# Interface chemistry of a minibinder against a HIT family protein

The target is a histidine triad (HIT) family protein from Candidatus Saccharibacteria.

Target sequence: MNTCTTQKDCEICPLLVGQTAADDNVILQTERWVAVLDRNQCYLGKSFITLRQHKETLSDLDEADWMELHQVIRQLEQAVKEAFGADVCNWECLMNNAVKAGRPTHIHWHLHPRYLGGTTFTGEEFPDPKWPRHLENAVHMVGDETFREIMQALRSRLTRA

Starting minibinder, 63 residues: MTKEELEAILMMLKIFLEEADEETKQELADKIAEYINKGKSEDDILQMIRKETKDWMISNLIR

This is the structural model for those sequences.
Amino acid sequence: MNTCTTQKDCEICPLLVGQTAADDNVILQTERWVAVLDRNQCYLGKSFITLRQHKETLSDLDEADWMELHQVIRQLEQAVKEAFGADVCNWECLMNNAVKAGRPTHIHWHLHPRYLGGTTFTGEEFPDPKWPRHLENAVHMVGDETFREIMQALRSRLTRA
Amino acid sequence: MTKEELEAILMMLKIFLEEADEETKQELADKIAEYINKGKSEDDILQMIRKETKDWMISNLIR
């Protein structure tokens, strides 16, 4: 198993250094992928999933990378549907900002759970006001306690997979 | 803290300083000052920087 060699100027490689399952933002990890909870919960359950190895385009992924991603997707989709009632999960692999900045790309995915009519979790409202359109530039930064509660809800459901 | 971990923090901080607006940079500077005034260890300060820059990059830069 090749570990990620830190690529000069990569925005993602340094995020992975020293990261463990004990980190407060790690939802799950596999040999090849790490899924973390985004502090911006404009969509409840919004997550960031990155390939550990520095690969720059989807066509560089090997079969094992794809097979493991399938397992990550299955677990995360189940978790957000069971914990929060997500109506659909959108997945995006976007490279635009790295290219605009003149930095190397690194394969990553965003999970955007969507809620027809929005949802409520622990008394906090998570609206989805532009359904079915994407919320451009939306910000819903959650505090430490809400973040921890979202993490607990997701993690507790992953152990059933 | 390992050398690799420190180097990664410095890489993230470099990118943060290049990309974040002045208000966001000031907020990090204020938090560093707060940790210093509370007598937090160097490791605590570095881990706070790691967390803050990482969270900011995920939410604001890597879209």

The site combines nonpolar target residues, including I12, P14, L15, V17 and F48, with charged ones such as E11, D23, D24, R39 and R103. Binder helix 1 lies across target P14 and V17 and extends to R103. Helix 3 runs from target D23 towards F48, where the binder ends in a short loop.

All structures and outcomes here are computed predictions, with no affinity measurements behind them. Each trial is compared with the working design, the best obtained up to that point. Residues belong to the binder unless assigned to the target.

## Helix 1 and the far end of helix 3

If the binder is given E18→K/E19→L, it is predicted to bind the target worse. The original glutamates form salt bridges with target R103, whereas K18 brings a positive charge close to it and L19 only grazes it. I15 also loses contact with this arginine, and K14 its bridge to target D9. Lost charge complementarity is the likely cause, although the swaps cannot be weighed separately.

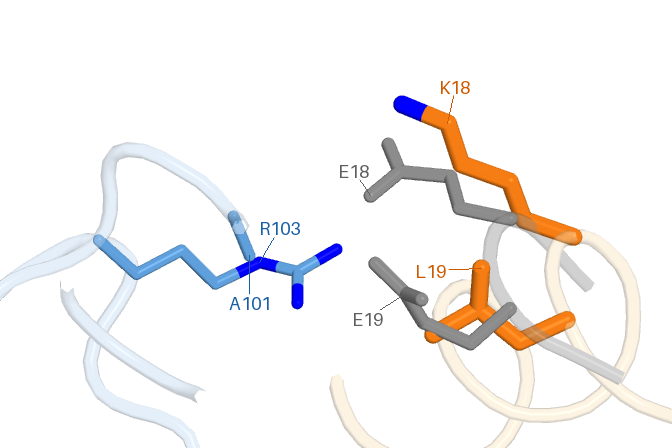
E18→K/E19→L beside target A101 and R103, with old side chains in gray, new ones in orange and target residues in blue. These views use one predicted model apiece and draw its polar contacts as dashes; the discussion ignores those that don't recur across predictions.

For I58→L/I62→V, the prediction is weaker binding. L58 keeps the contact with target F48 and adds target L15 and V36. The shorter V62 still meets target I12, F48 and H108 but no longer reaches E11. Since both swaps preserve nonpolar character, side-chain shape probably matters in this patch.

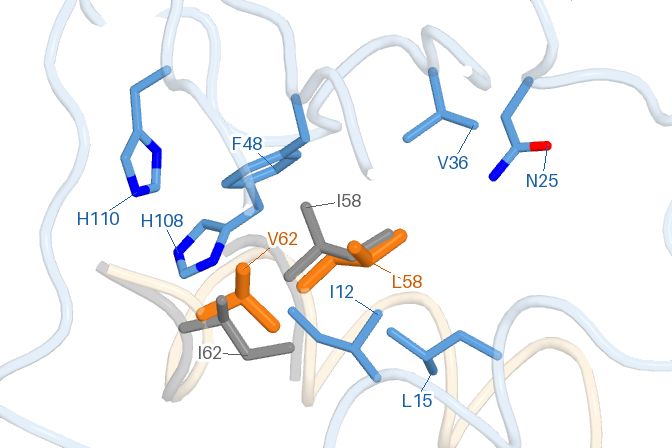
I58→L/I62→V among target I12, L15, V36, F48 and H108.

With E19→D/D55→E included, the binder is expected to track the working design closely. D19 retains the salt bridge to target R103, though it lies near the like charge of target E11. E55 retains the bridge to target R39 and also rests against that side chain. Preserving the charge pairs appears sufficient, and the starting sequence remains the working design.

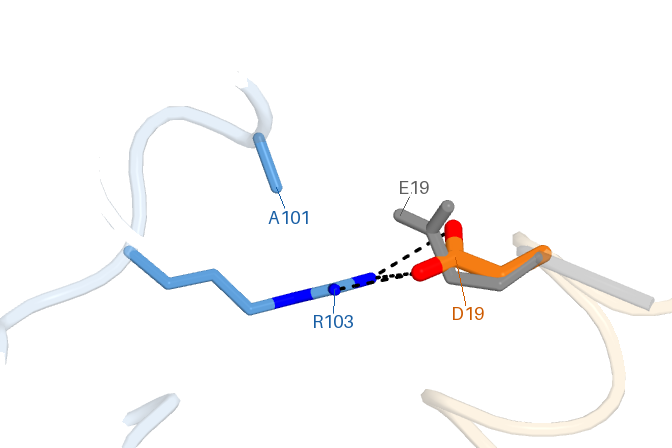
E19→D beside target A101 and R103.

Given M12→V/K31→L, the binder is predicted to bind better. V12 sits against target P14 and L15 just as methionine does, while position 31, on helix 2, has no persistent contact with the target in either form. Elsewhere E4 comes to rest on target V17, and the bridges from K14 to target D9 and K51 to target D24 disappear. These contacts do not readily explain the gain, and neither swap can be credited alone. Both enter the working design.

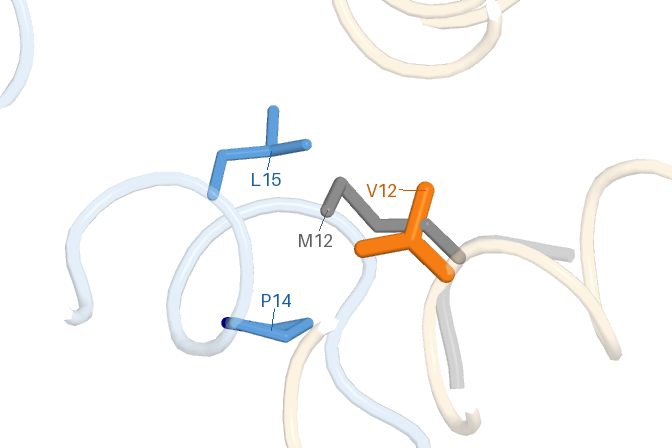
M12→V against target P14 and L15.

The swap I15→E weakens predicted binding. Isoleucine lies against target E11 and R103. Glutamate forms a salt bridge with that arginine, but sits close to the negative target E11, and E18 and E19 lose their own bridges to target R103. The new acid seems to compete with its neighbours, and added contacts from K51 to target D24 and D55 to target N25 do not compensate.

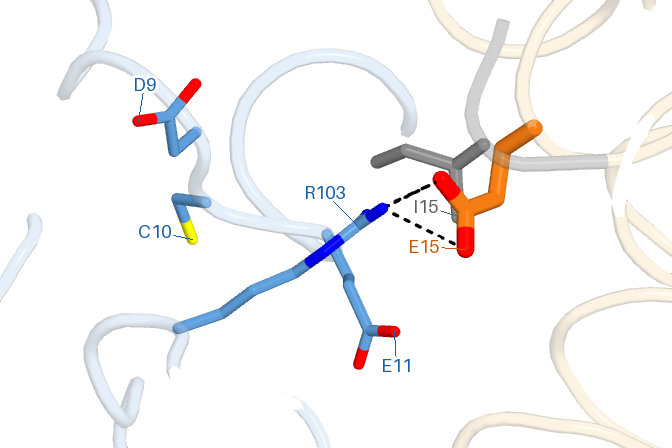
I15→E near target D9, E11 and R103.

## Helix 3 and the start of helix 1

As long as it carries R50→H/M57→K, the binder is expected to fall far short of the working design. H50 gives up the salt bridge to target D23 and merely brushes target P14. K57 keeps methionine's contact with target E11, adds a salt bridge to it and touches target L15. Helix 1 also suffers, with E4 leaving target V17 and E5 leaving target G18. The lost bridge or a charge beside nonpolar surface could each contribute.

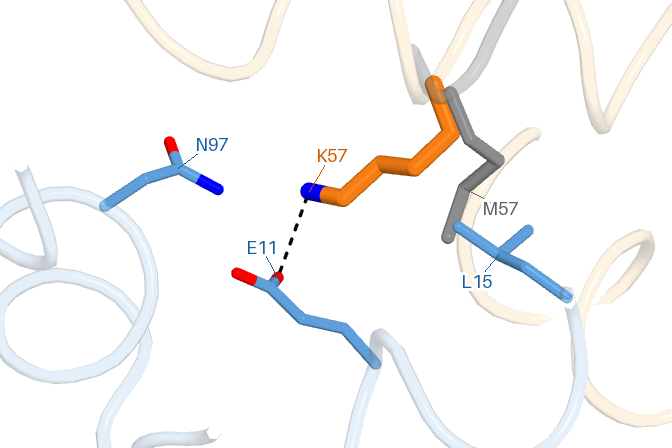
M57→K beside target E11, L15 and N97.

If the binder receives E4→D, it is predicted to bind about as well as before. Glutamate leans on target V17, which the shorter aspartate scarcely reaches. This contact appears to contribute little, and E4 stays.

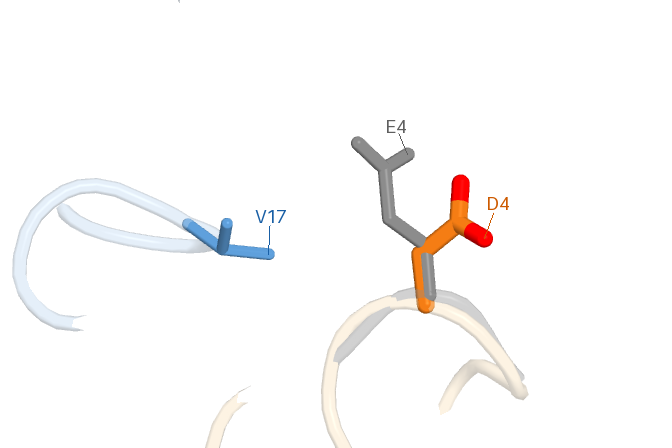
E4→D beside target V17.

For K51→P, computed binding is far weaker. Lysine sits near the like charge of target R39, so its removal might seem harmless. The variant cannot be placed reliably on the target, however, leaving no new contacts to interpret. Proline lacks the backbone amide hydrogen that a helix needs, and it plausibly disrupts helix 3.

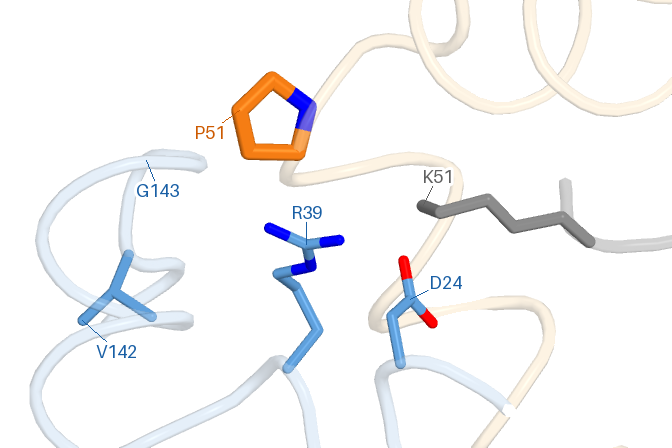
K51→P, with the variant laid onto the earlier design's pose, near target D24 and R39.

With M57→W in place, the binder is expected to underperform the working design by a wide margin. Tryptophan touches target E11, as methionine does, and also target L15. Although S59 gains contact with target M141, L61 leaves target E11 and E19 loses its packing and salt bridge with target R103. The rigid, bulky ring may displace its neighbours where a flexible chain fits among them.

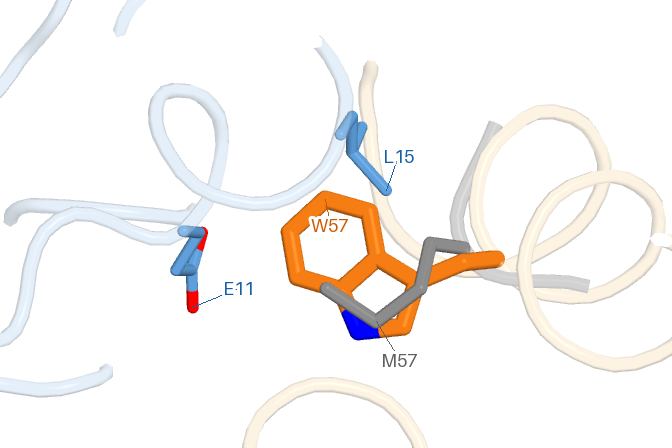
M57→W against target E11 and L15.

If L61→T is introduced, the binder is predicted to bind worse. The backbone hydrogen bond to target N97 survives, but threonine loses leucine's contact with target E11, and E19 no longer lies against target R103. A small polar side chain probably covers this surface less well.

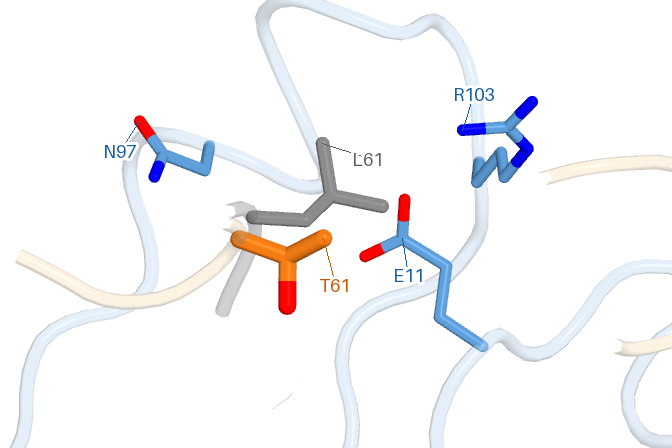
L61→T near target E11, N97 and R103.

The prediction for I58→T is weakened binding. Isoleucine spans target D38 and F48, whereas threonine meets only the phenylalanine. K54 meanwhile exchanges its hydrogen bond to target Q19 for a salt bridge to target D23. The result suggests that position 58 benefits from nonpolar bulk beside the aromatic ring.

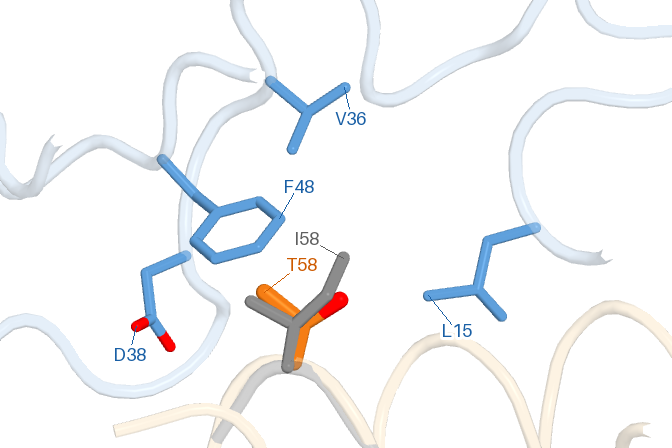
I58→T among target L15, V36, D38 and F48.

## The two ends of the binder

Carrying E4→R/R63→K, the binder is expected to keep pace with the working design. R4 maintains contact with target V17 and extends to target T3, while K63 preserves the backbone hydrogen bond to target N97. Even charge reversal seems tolerated at position 4, but neither swap is adopted.

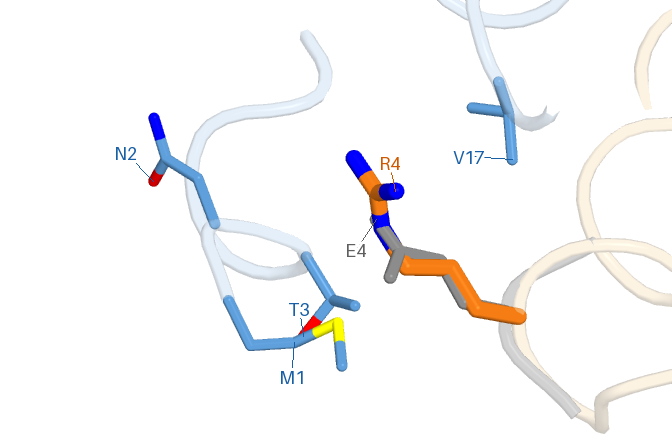
E4→R near target T3 and V17.

Given R63→K alone, the binder is predicted to bind much as before. Arginine and lysine make the same backbone hydrogen bond to target N97, which presumably depends little on the side chain. R63 is retained.

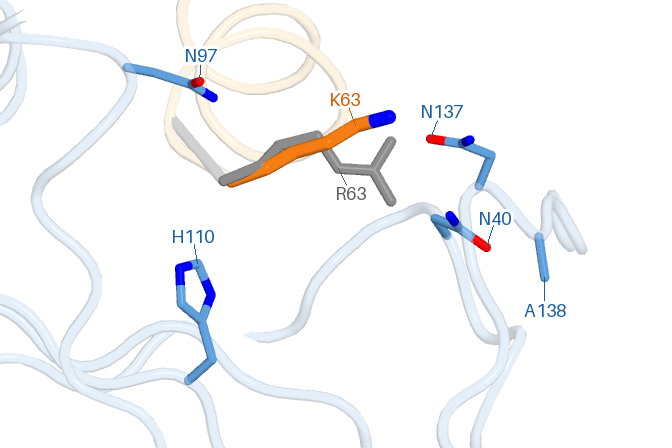
R63→K near target N40, N97, H110 and N137.

For E18→R/L61→F, modelled binding is weaker. F61 reproduces leucine's contact with target E11 and its backbone bond to target N97. R18, by contrast, replaces a salt bridge to target R103 with a like-charge approach, and I15 and E19 also disengage from that residue. Repulsion is a reasonable explanation, consistent with E18→K/E19→L, although a cost from phenylalanine cannot be excluded.

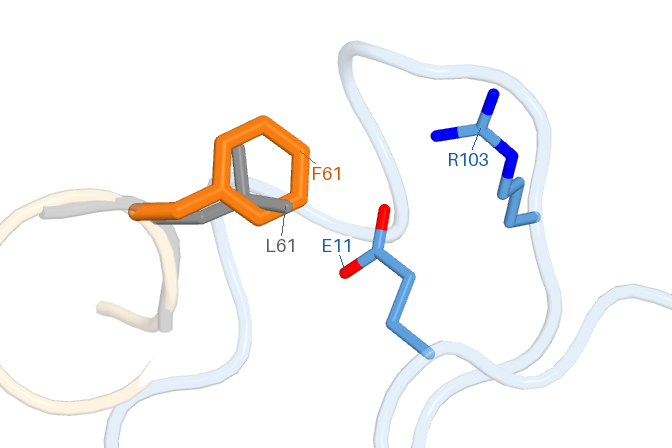
L61→F beside target E11 and R103.

With E4→V included, predicted binding stays close to that of the working design. Valine makes only glancing contact with target V17, where glutamate rests more fully. The position again looks permissive, and E4 is kept.

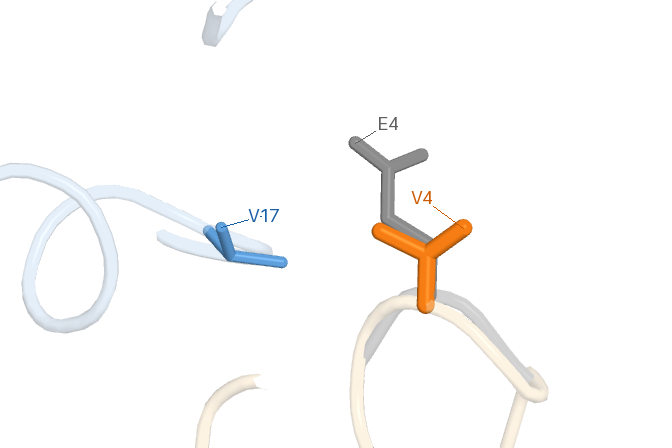
E4→V beside target V17.

## Helix 3 and its adjoining loop

If the binder is given R50→E, it is expected to bind worse. The salt bridge to target D23 disappears, E50 finds no lasting partner, and K54 loses its hydrogen bond to target Q19. This isolated swap supports the inference that the acidic target loop favours a positive charge at position 50.

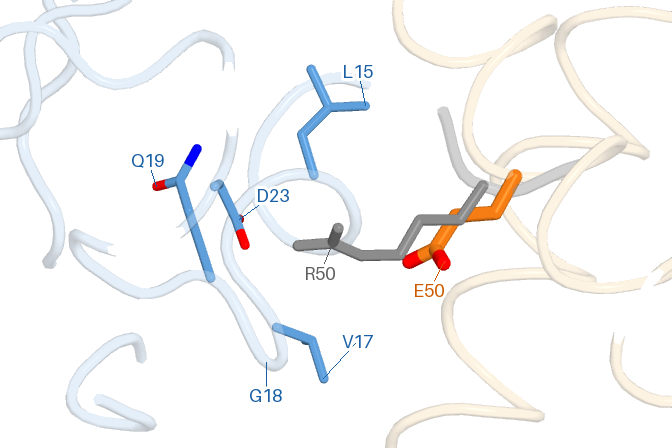
R50→E near target G18, Q19 and D23.

For K54→R, the prediction is improved binding. Lysine lies against target L15 and hydrogen bonds to its backbone and to target Q19. Arginine relinquishes those bonds but stays against the leucine, forms a salt bridge with target D24, and both contacts and hydrogen bonds to target N25. S59 also gains contact with target M141. The longer reach and broad guanidinium group probably suit this polar loop, and R54 joins the working design.

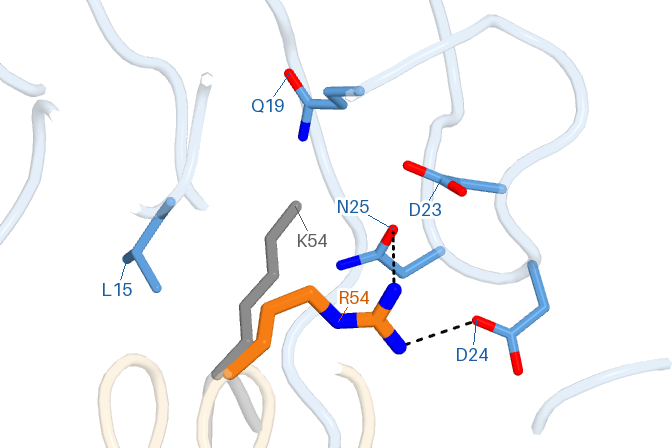
K54→R among target L15, Q19, D23, D24 and N25.

As long as I62→Y is present, the binder is expected to underperform the working design. Isoleucine nestles among target E11, I12, F48 and H108. Tyrosine instead lies against target E92, L94, H110, H112 and H134, hydrogen bonding to E92 and H134. L61 takes up contact with target I12 and F48, while M57 leaves target E11 and S59 loses its bond to the backbone of target N40. The ring seems to force a rearrangement that costs more than it returns, so I62 stays.

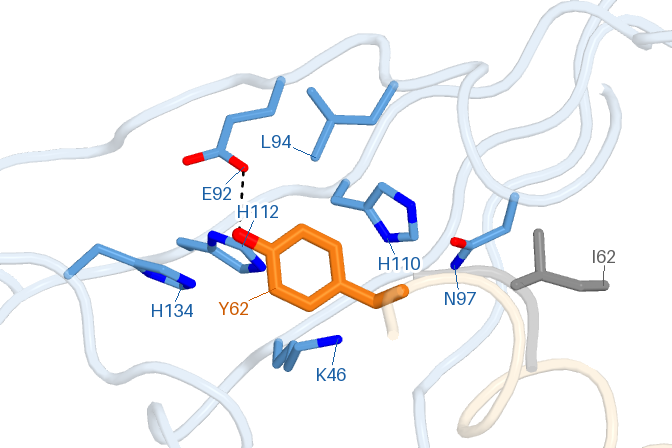
I62→Y, with the old binder laid onto the new pose, near target E92, L94, H110, H112 and H134.

## The interface as a whole

The best design overall carries M12→V/K31→L/K54→R. It is predicted to bind far better than the starting sequence, and its interface is modelled with confidence.

Final sequence: MTKEELEAILMVLKIFLEEADEETKQELADLIAEYINKGKSEDDILQMIRKETRDWMISNLIR

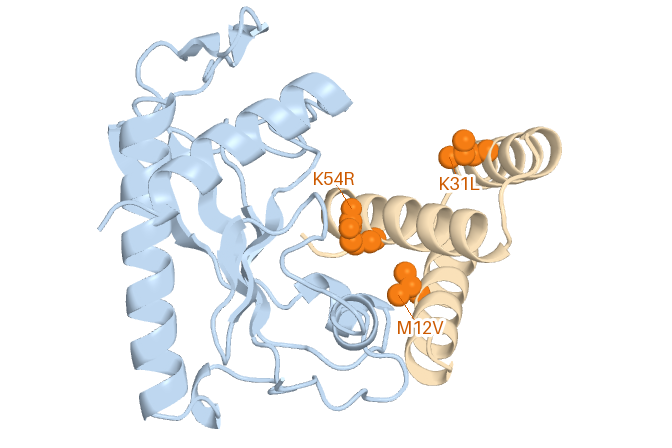
The final complex, with the target in pale blue, the binder in pale orange and side chains that differ from the start as orange spheres.

The predictions favour moderately sized nonpolar side chains at the heart of the interface: I58 and I62 against target F48, and I15, M57 and L61 around target E11. V12 covers target P14 and L15, though its benefit is seen only together with L31. Around these residues, they favour complementary charges, with acids at 18 and 19 facing target R103, and arginines at 50 and 54 facing target D23 and D24. Either acid at 55 maintains the bridge to target R39. Position 4 accepts varied chemistry, and 63 accepts either arginine or lysine.

The same predictions argue against positive charge facing target R103, acids at 15 or 50, threonine at 58 or 61, large aromatic rings at 57 or 62, and proline within helix 3. A new salt bridge or hydrogen bond is best judged together with the neighbouring contacts it displaces.